The target is a bacterial DUF3892 domain-containing protein, with this sequence: MKATKIKMKPGCGTSNNLLEIDSIYLTGCTEDGFYKKSSVHDYVKANPKSIQVNISPYPYLIDAISTNGEKYVKSSSNNTTNDNLLNLPRE

The starting binder is an antibody Fv: VH: QVQLVQSGAEVKKPGASVKVSCKASGYTFTDHRINWMRQAPGQGLEWMGWIRPRYGSAKYADKFQGRVTFTLDTSISTAYMELSRLRSDDTAVYYCARSETPDYSLPYWGQGTLVTVSS VL: DVVMTQSPLSLPVTLGQPASISCRSSQSVLSIDMYQLLHWYLQKPGQSPQLLIYKASSRASGVPDRFSGSGSGTDFTLKISRVEAEDVGVYYCMQAMFLPFTFGQGTKLEIK

Residues are numbered sequentially along each chain, not by an antibody convention. All structures here, and every gain or loss of binding, are computed predictions that no measurement has confirmed.

The site has two parts. One is a target loop carrying T30 and E31. Side chains from both antibody chains surround T30, the CDR-L3 backbone hydrogen-bonds to it, and heavy-chain R33 forms a salt bridge with E31. The other is a largely hydrophobic target patch of M1, L26, Y35, S39 and Y43, bordered by A46 and N47 and covered by CDR-L1.

Each candidate is compared with the parent sequence, meaning the best design so far.

## Candidate 1

Heavy-chain Y104 rests against target T30 and hydrogen-bonds to E31, while light-chain S31 grazes target Y43. Does heavy-chain Y104→F + light-chain S31→V enhance binding?

Prediction: No, it greatly reduces binding, and no reliable pose emerges. Phenylalanine lacks the hydroxyl that can bond to E31, a plausible cost, though the valine may share the blame.

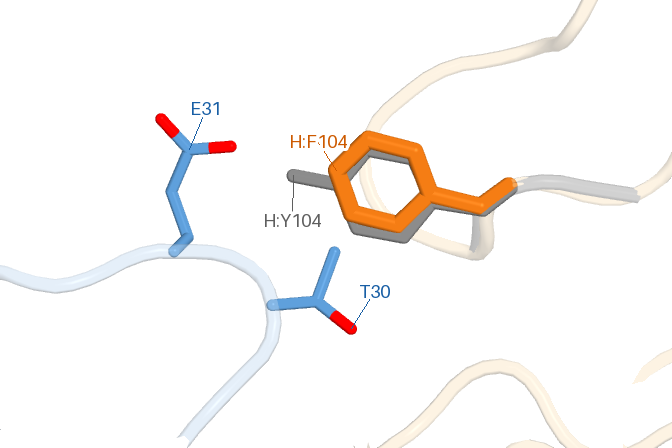
Heavy-chain Y104→F is laid onto the parent's pose, with the old side chain gray, the new one orange, and target T30 and E31 blue. These views use one predicted model apiece and draw its polar contacts as dashes; some don't hold up in repeat predictions, and the text doesn't count them.

## Candidate 2

Light-chain S28 hydrogen-bonds to target N47, and light-chain L30 brushes target Y43, A46 and N47. If we introduce light-chain S28→T + L30→Y, should we expect the binder to improve?

Prediction: No, expect a steep decline. The antibody cannot be placed with confidence. Both changes add bulk at the edge of the patch, where there may be little room.

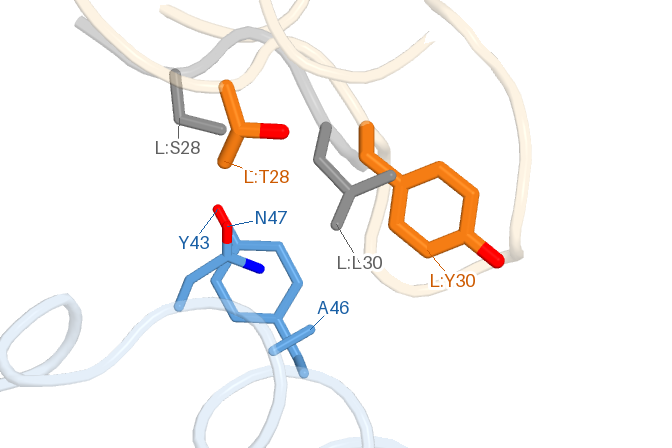
Light-chain S28→T + L30→Y is shown with target Y43, A46 and N47.

## Candidate 3

Light-chain S31 only just reaches target Y43, whereas light-chain F101 presses on target T30. Which tag fits light-chain S31→F + F101→T: better, worse or tie?

Prediction: Worse, by a wide margin, with no dependable pose. A small threonine probably leaves a gap beside T30, and a ring in place of serine may crowd CDR-L1.

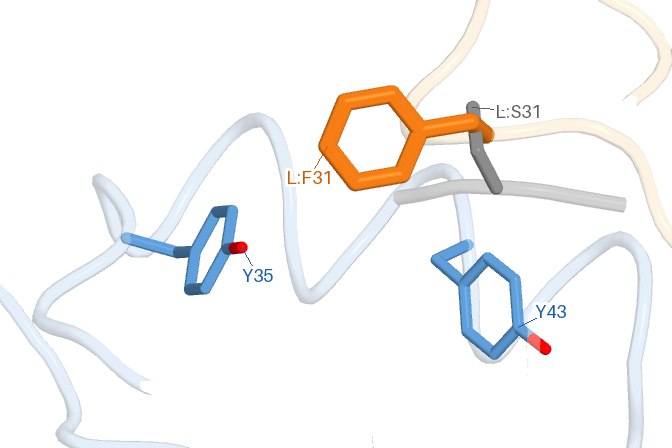
Light-chain S31→F is shown with target Y35 and Y43.

## Candidate 4

Light-chain M34 skims target D42 and Y43. Light-chain M97 lies against target M1 and bonds to T30 through its backbone. Does light-chain M34→Y + M97→F strengthen the hold on the target?

Prediction: No, binding gets much weaker. There is no trustworthy pose to inspect, but rigid rings may fail to fit where flexible methionines do.

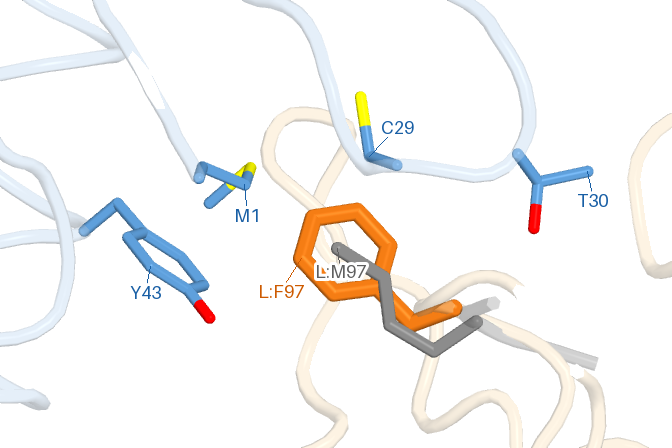
Light-chain M97→F is shown with target M1, C29, T30 and Y43.

## Candidate 5

Heavy-chain Y104 contacts target T30 and hydrogen-bonds to E31, while light-chain S28 bonds to target N47. Can you tell me whether binding gets worse or better with heavy-chain Y104→N + light-chain S28→V?

Prediction: Much worse, most likely, and the complex has no convincing arrangement. Valine has no hydroxyl to offer N47, and asparagine may be too short to reach E31.

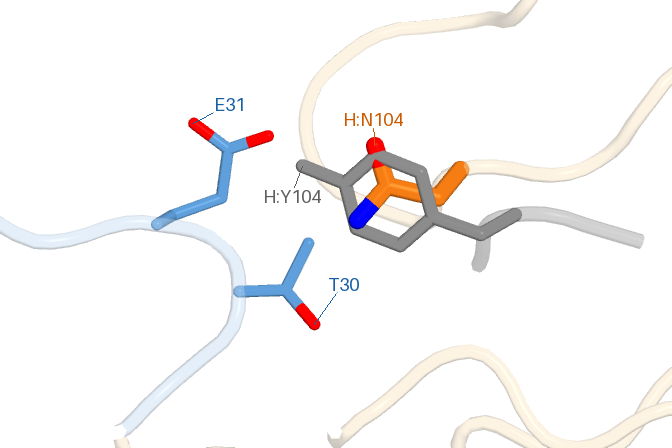
Heavy-chain Y104→N is shown with target T30 and E31.

## Candidate 6

Heavy-chain Y104 meets target T30 and E31. Light-chain M97 touches target M1, and its backbone bonds to T30. Would you classify heavy-chain Y104→H + light-chain M97→Q as affinity-enhancing, affinity-reducing or neutral?

Prediction: Affinity-enhancing, and this becomes the parent sequence. Histidine keeps the hydrogen bond to E31 and now packs against both T30 and E31. Glutamine gives up M1 but preserves the backbone bonds. A compact polar ring may fit the target loop more closely, although neither change is tested alone.

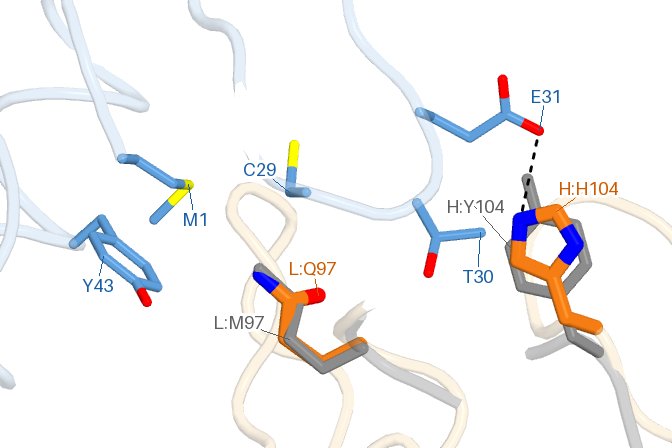
Heavy-chain Y104→H + light-chain M97→Q is shown with target M1, C29, T30, E31 and Y43.

## Candidate 7

Light-chain S28 bonds to target N47, and the backbone of light-chain F98 bonds to target T30. Does light-chain S28→V + F98→L enhance binding?

Prediction: No, it sharply reduces binding, leaving no credible pose. Valine again removes the serine hydroxyl. Leucine could in principle keep a backbone bond, but losing the ring may alter the shape of CDR-L3.

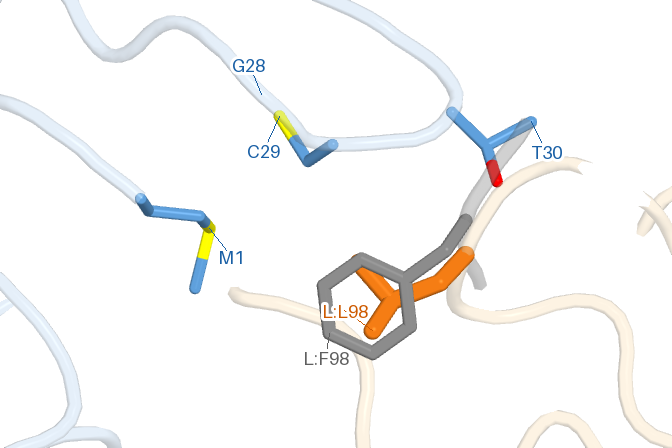
Light-chain F98→L is shown with target M1, G28, C29 and T30.

## Candidate 8

Heavy-chain W50 leans on target T30, and light-chain S28 has its hydrogen bond to target N47. If we introduce heavy-chain W50→Q + light-chain S28→T, should we expect an improvement?

Prediction: No, expect a decline. Glutamine makes no lasting contact with the target, and threonine merely grazes N47. The broad tryptophan ring is probably missed, and a hydroxyl on a branched side chain may be poorly positioned for the N47 bond.

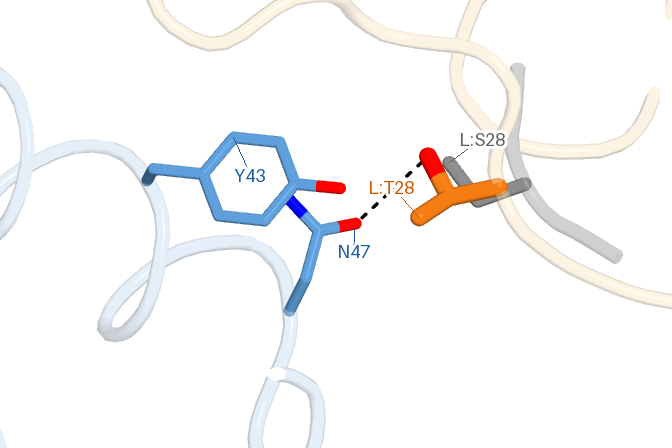
Light-chain S28→T is shown with target Y43 and N47.

## Candidate 9

In this parent sequence, light-chain S31 brushes target Y43 and light-chain M34 rests on target D42. How would you tag light-chain S31→V + M34→K: better, worse or tie?

Prediction: Far worse. Lysine near an aspartate suggests a salt bridge, yet no reliable pose supports one. Replacing the small serine may disturb CDR-L1, whatever the lysine offers.

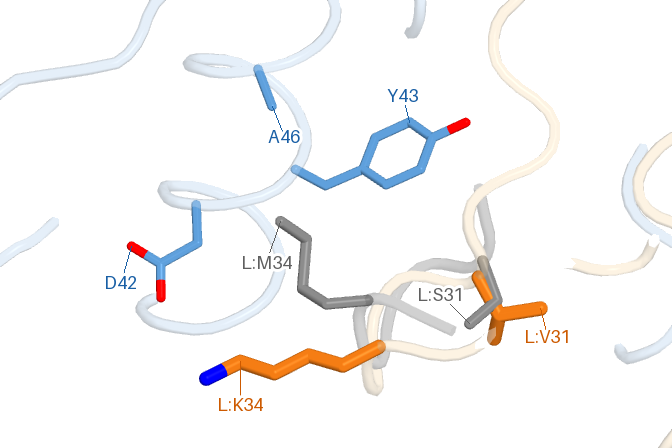
Light-chain S31→V + M34→K is shown with target D42, Y43 and A46.

## Candidate 10

Heavy-chain H104 packs against target T30 and E31 and bonds to the latter. Light-chain I32 sits among target M1, L26, Y35, S39 and Y43. Does heavy-chain H104→Q + light-chain I32→L strengthen the binder's grip?

Prediction: No, binding gets far weaker. Glutamine keeps the T30 contact and the E31 bond but stops packing against E31, and leucine loses S39. The light-chain backbone gains a bond from L30 to target Y43 and loses the one from F98 to target T30. A looser fit around the target loop may contribute, though these modest shifts hardly explain so large a drop.

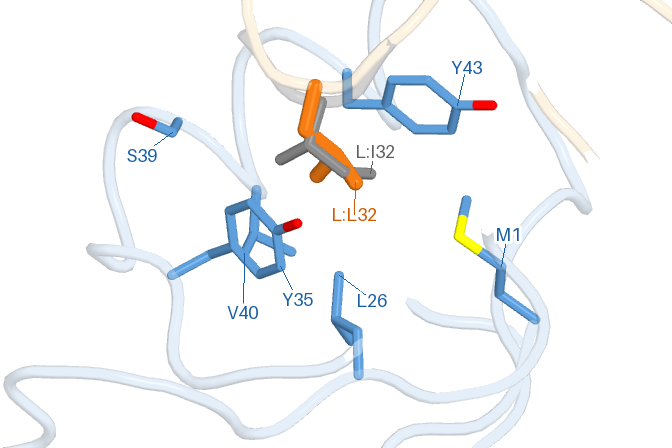
Light-chain I32→L is shown with target M1, L26, Y35, S39, V40 and Y43.

## Candidate 11

Light-chain I32 covers the hydrophobic patch, and light-chain L99 lies against target T30. Can you tell me whether light-chain I32→V + L99→Y makes binding worse or better?

Prediction: Worse, most likely. Valine keeps the same partners, and tyrosine retains the packing while adding a hydrogen bond to the T30 backbone. However, heavy-chain W50 no longer packs against T30, nor heavy-chain H104 against T30 and E31. The larger tyrosine may win its bond by displacing these neighbours.

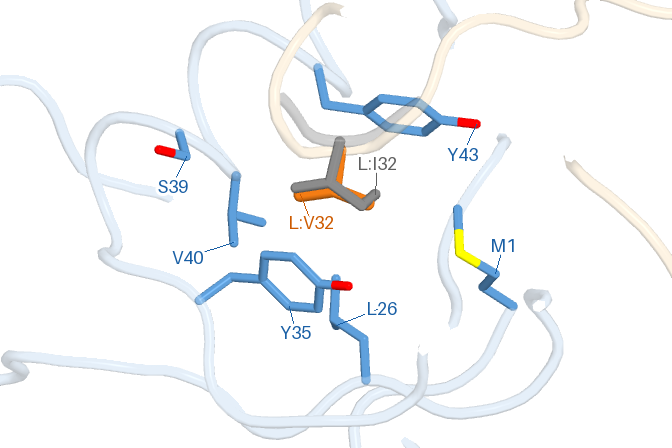
Light-chain I32→V is shown with target M1, L26, Y35, S39, V40 and Y43.

## Candidate 12

Heavy-chain T101 has no stable contact with the target, while light-chain L30 rests on target Y43. Is heavy-chain T101→N + light-chain L30→R affinity-enhancing, affinity-reducing or neutral?

Prediction: Affinity-reducing. Asparagine likewise finds no steady partner, and arginine only skims target Y43, A46 and N47. A charged side chain probably replaces leucine's hydrophobic packing poorly.

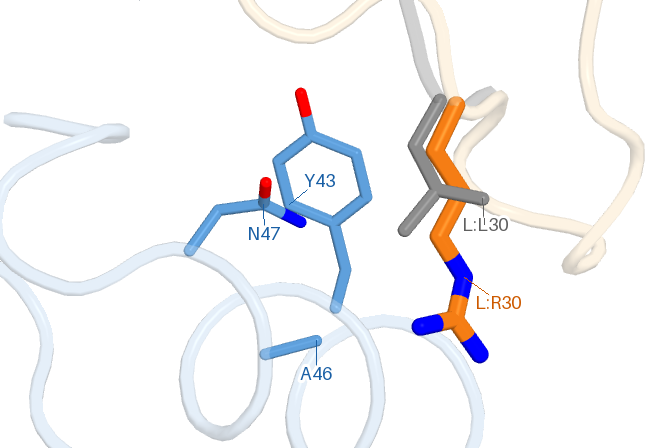
Light-chain L30→R is shown with target Y43, A46 and N47.

## Candidate 13

Light-chain L30 contacts target Y43, and light-chain I32 spans target M1, L26, Y35, S39 and Y43. Does light-chain L30→M + I32→P enhance binding?

Prediction: Yes, it enhances binding, and both changes join the parent sequence. Methionine packs against target Y43 and A46, and its backbone bonds to Y43. Proline keeps M1, L26 and Y35 but releases S39 and Y43. Nearby, light-chain D33 now meets target Y35, and light-chain M34 meets target Y43. Proline may set CDR-L1 in a shape that spreads contact along the loop, while the flexible methionine adapts to the target helix.

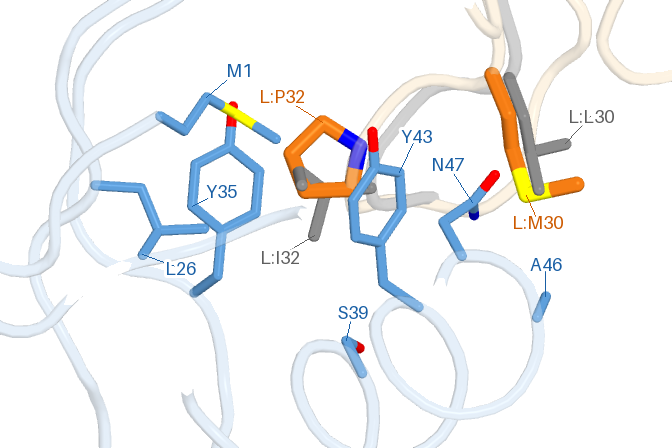
Light-chain L30→M + I32→P is shown with target M1, L26, Y35, S39, Y43, A46 and N47.

## Candidate 14

Heavy-chain D103 has no persistent target partner, while light-chain M34 lies against target D42 and Y43. If we introduce heavy-chain D103→S + light-chain M34→G, should we expect the binder to improve?

Prediction: Yes, improvement is expected, and both changes are carried forward. Neither new residue steadily touches the target, and light-chain M30 loses its backbone bond to target Y43, so the contacts do not explain the gain. Glycine might ease the turn after the proline, or removing an aspartate might lessen repulsion from target E31.

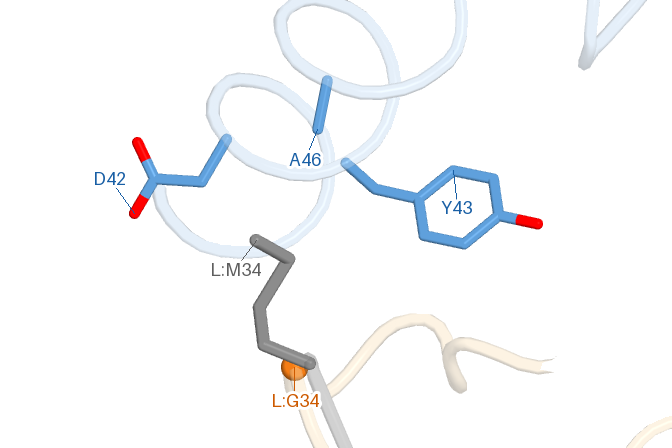
Light-chain M34→G is shown with target D42, Y43 and A46.

## Candidate 15

Heavy-chain R33 forms the salt bridge with target E31, and light-chain D33 sits against target Y35. Which tag fits heavy-chain R33→I + light-chain D33→F: better, worse or tie?

Prediction: Worse. Phenylalanine maintains the Y35 contact and light-chain M30 regains its backbone bond to target Y43, but isoleucine has no lasting hold on the target. The lost salt bridge is the likeliest cause.

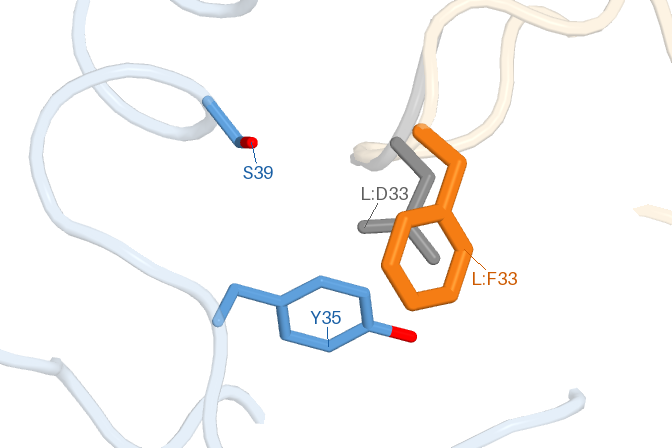
Light-chain D33→F is shown with target Y35 and S39.

## Candidate 16

Light-chain S31 lightly touches target Y43, and the backbone of light-chain A96 bonds to target T30. Does light-chain S31→W + A96→L strengthen the hold on the target?

Prediction: No, binding gets much weaker, and no pose can be trusted. Both changes put large side chains where small ones sit, which may distort the light-chain loops.

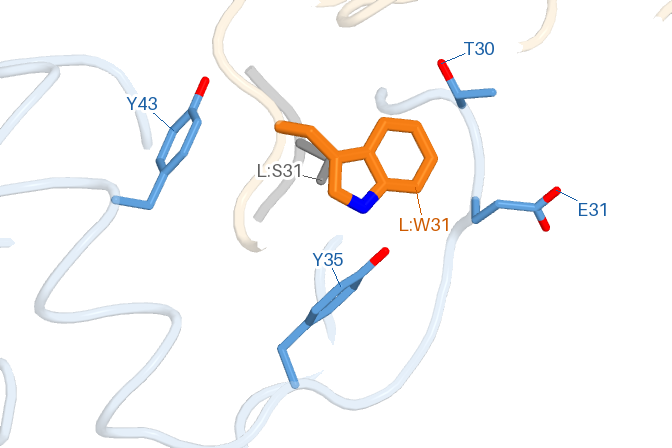
Light-chain S31→W is shown with target T30, E31, Y35 and Y43.

## What this target wants

The best design is candidate 14, which is predicted to bind far better than the start. It carries heavy-chain D103→S + Y104→H and light-chain L30→M + I32→P + M34→G + M97→Q.

Its sequence is: VH: QVQLVQSGAEVKKPGASVKVSCKASGYTFTDHRINWMRQAPGQGLEWMGWIRPRYGSAKYADKFQGRVTFTLDTSISTAYMELSRLRSDDTAVYYCARSETPSHSLPYWGQGTLVTVSS VL: DVVMTQSPLSLPVTLGQPASISCRSSQSVMSPDGYQLLHWYLQKPGQSPQLLIYKASSRASGVPDRFSGSGSGTDFTLKISRVEAEDVGVYYCMQAQFLPFTFGQGTKLEIK

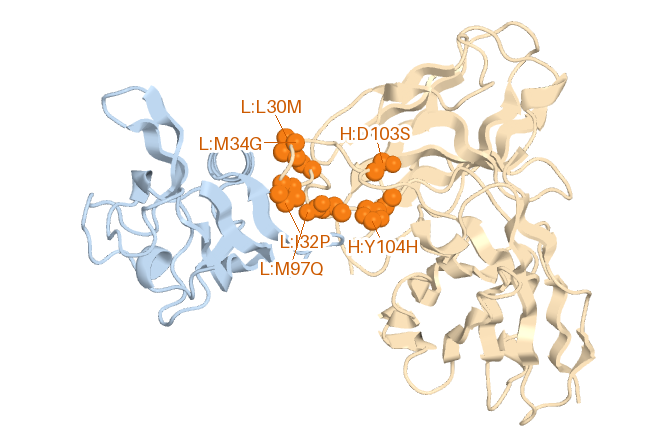
The whole final complex is shown with the target pale blue, the binder pale orange, and side chains that differ from the start as orange spheres.

Every candidate pairs two changes, so preferences at single positions are inferences. Around target T30, the predictions favor a close enclosure, with packing from heavy-chain W50 and light-chain L99 and F101, and backbone hydrogen bonds from light-chain positions 96 to 98. For target E31, they favor the positive charge of heavy-chain R33 and a histidine at heavy-chain 104, which both packs and hydrogen-bonds.

On the hydrophobic patch, they favor a flexible nonpolar methionine at light-chain 30 against target Y43 and A46, and a compact proline at light-chain 32 against target M1, L26 and Y35. The flanking light-chain residues do best small: serine at 28 to bond with target N47, serine at 31 and glycine at 34.

The predictions discourage enlarging light-chain S28, S31 or A96, putting aromatic rings at light-chain 30, 34, 97 or 99, stripping the existing rings from around target T30, and giving up the salt bridge to target E31.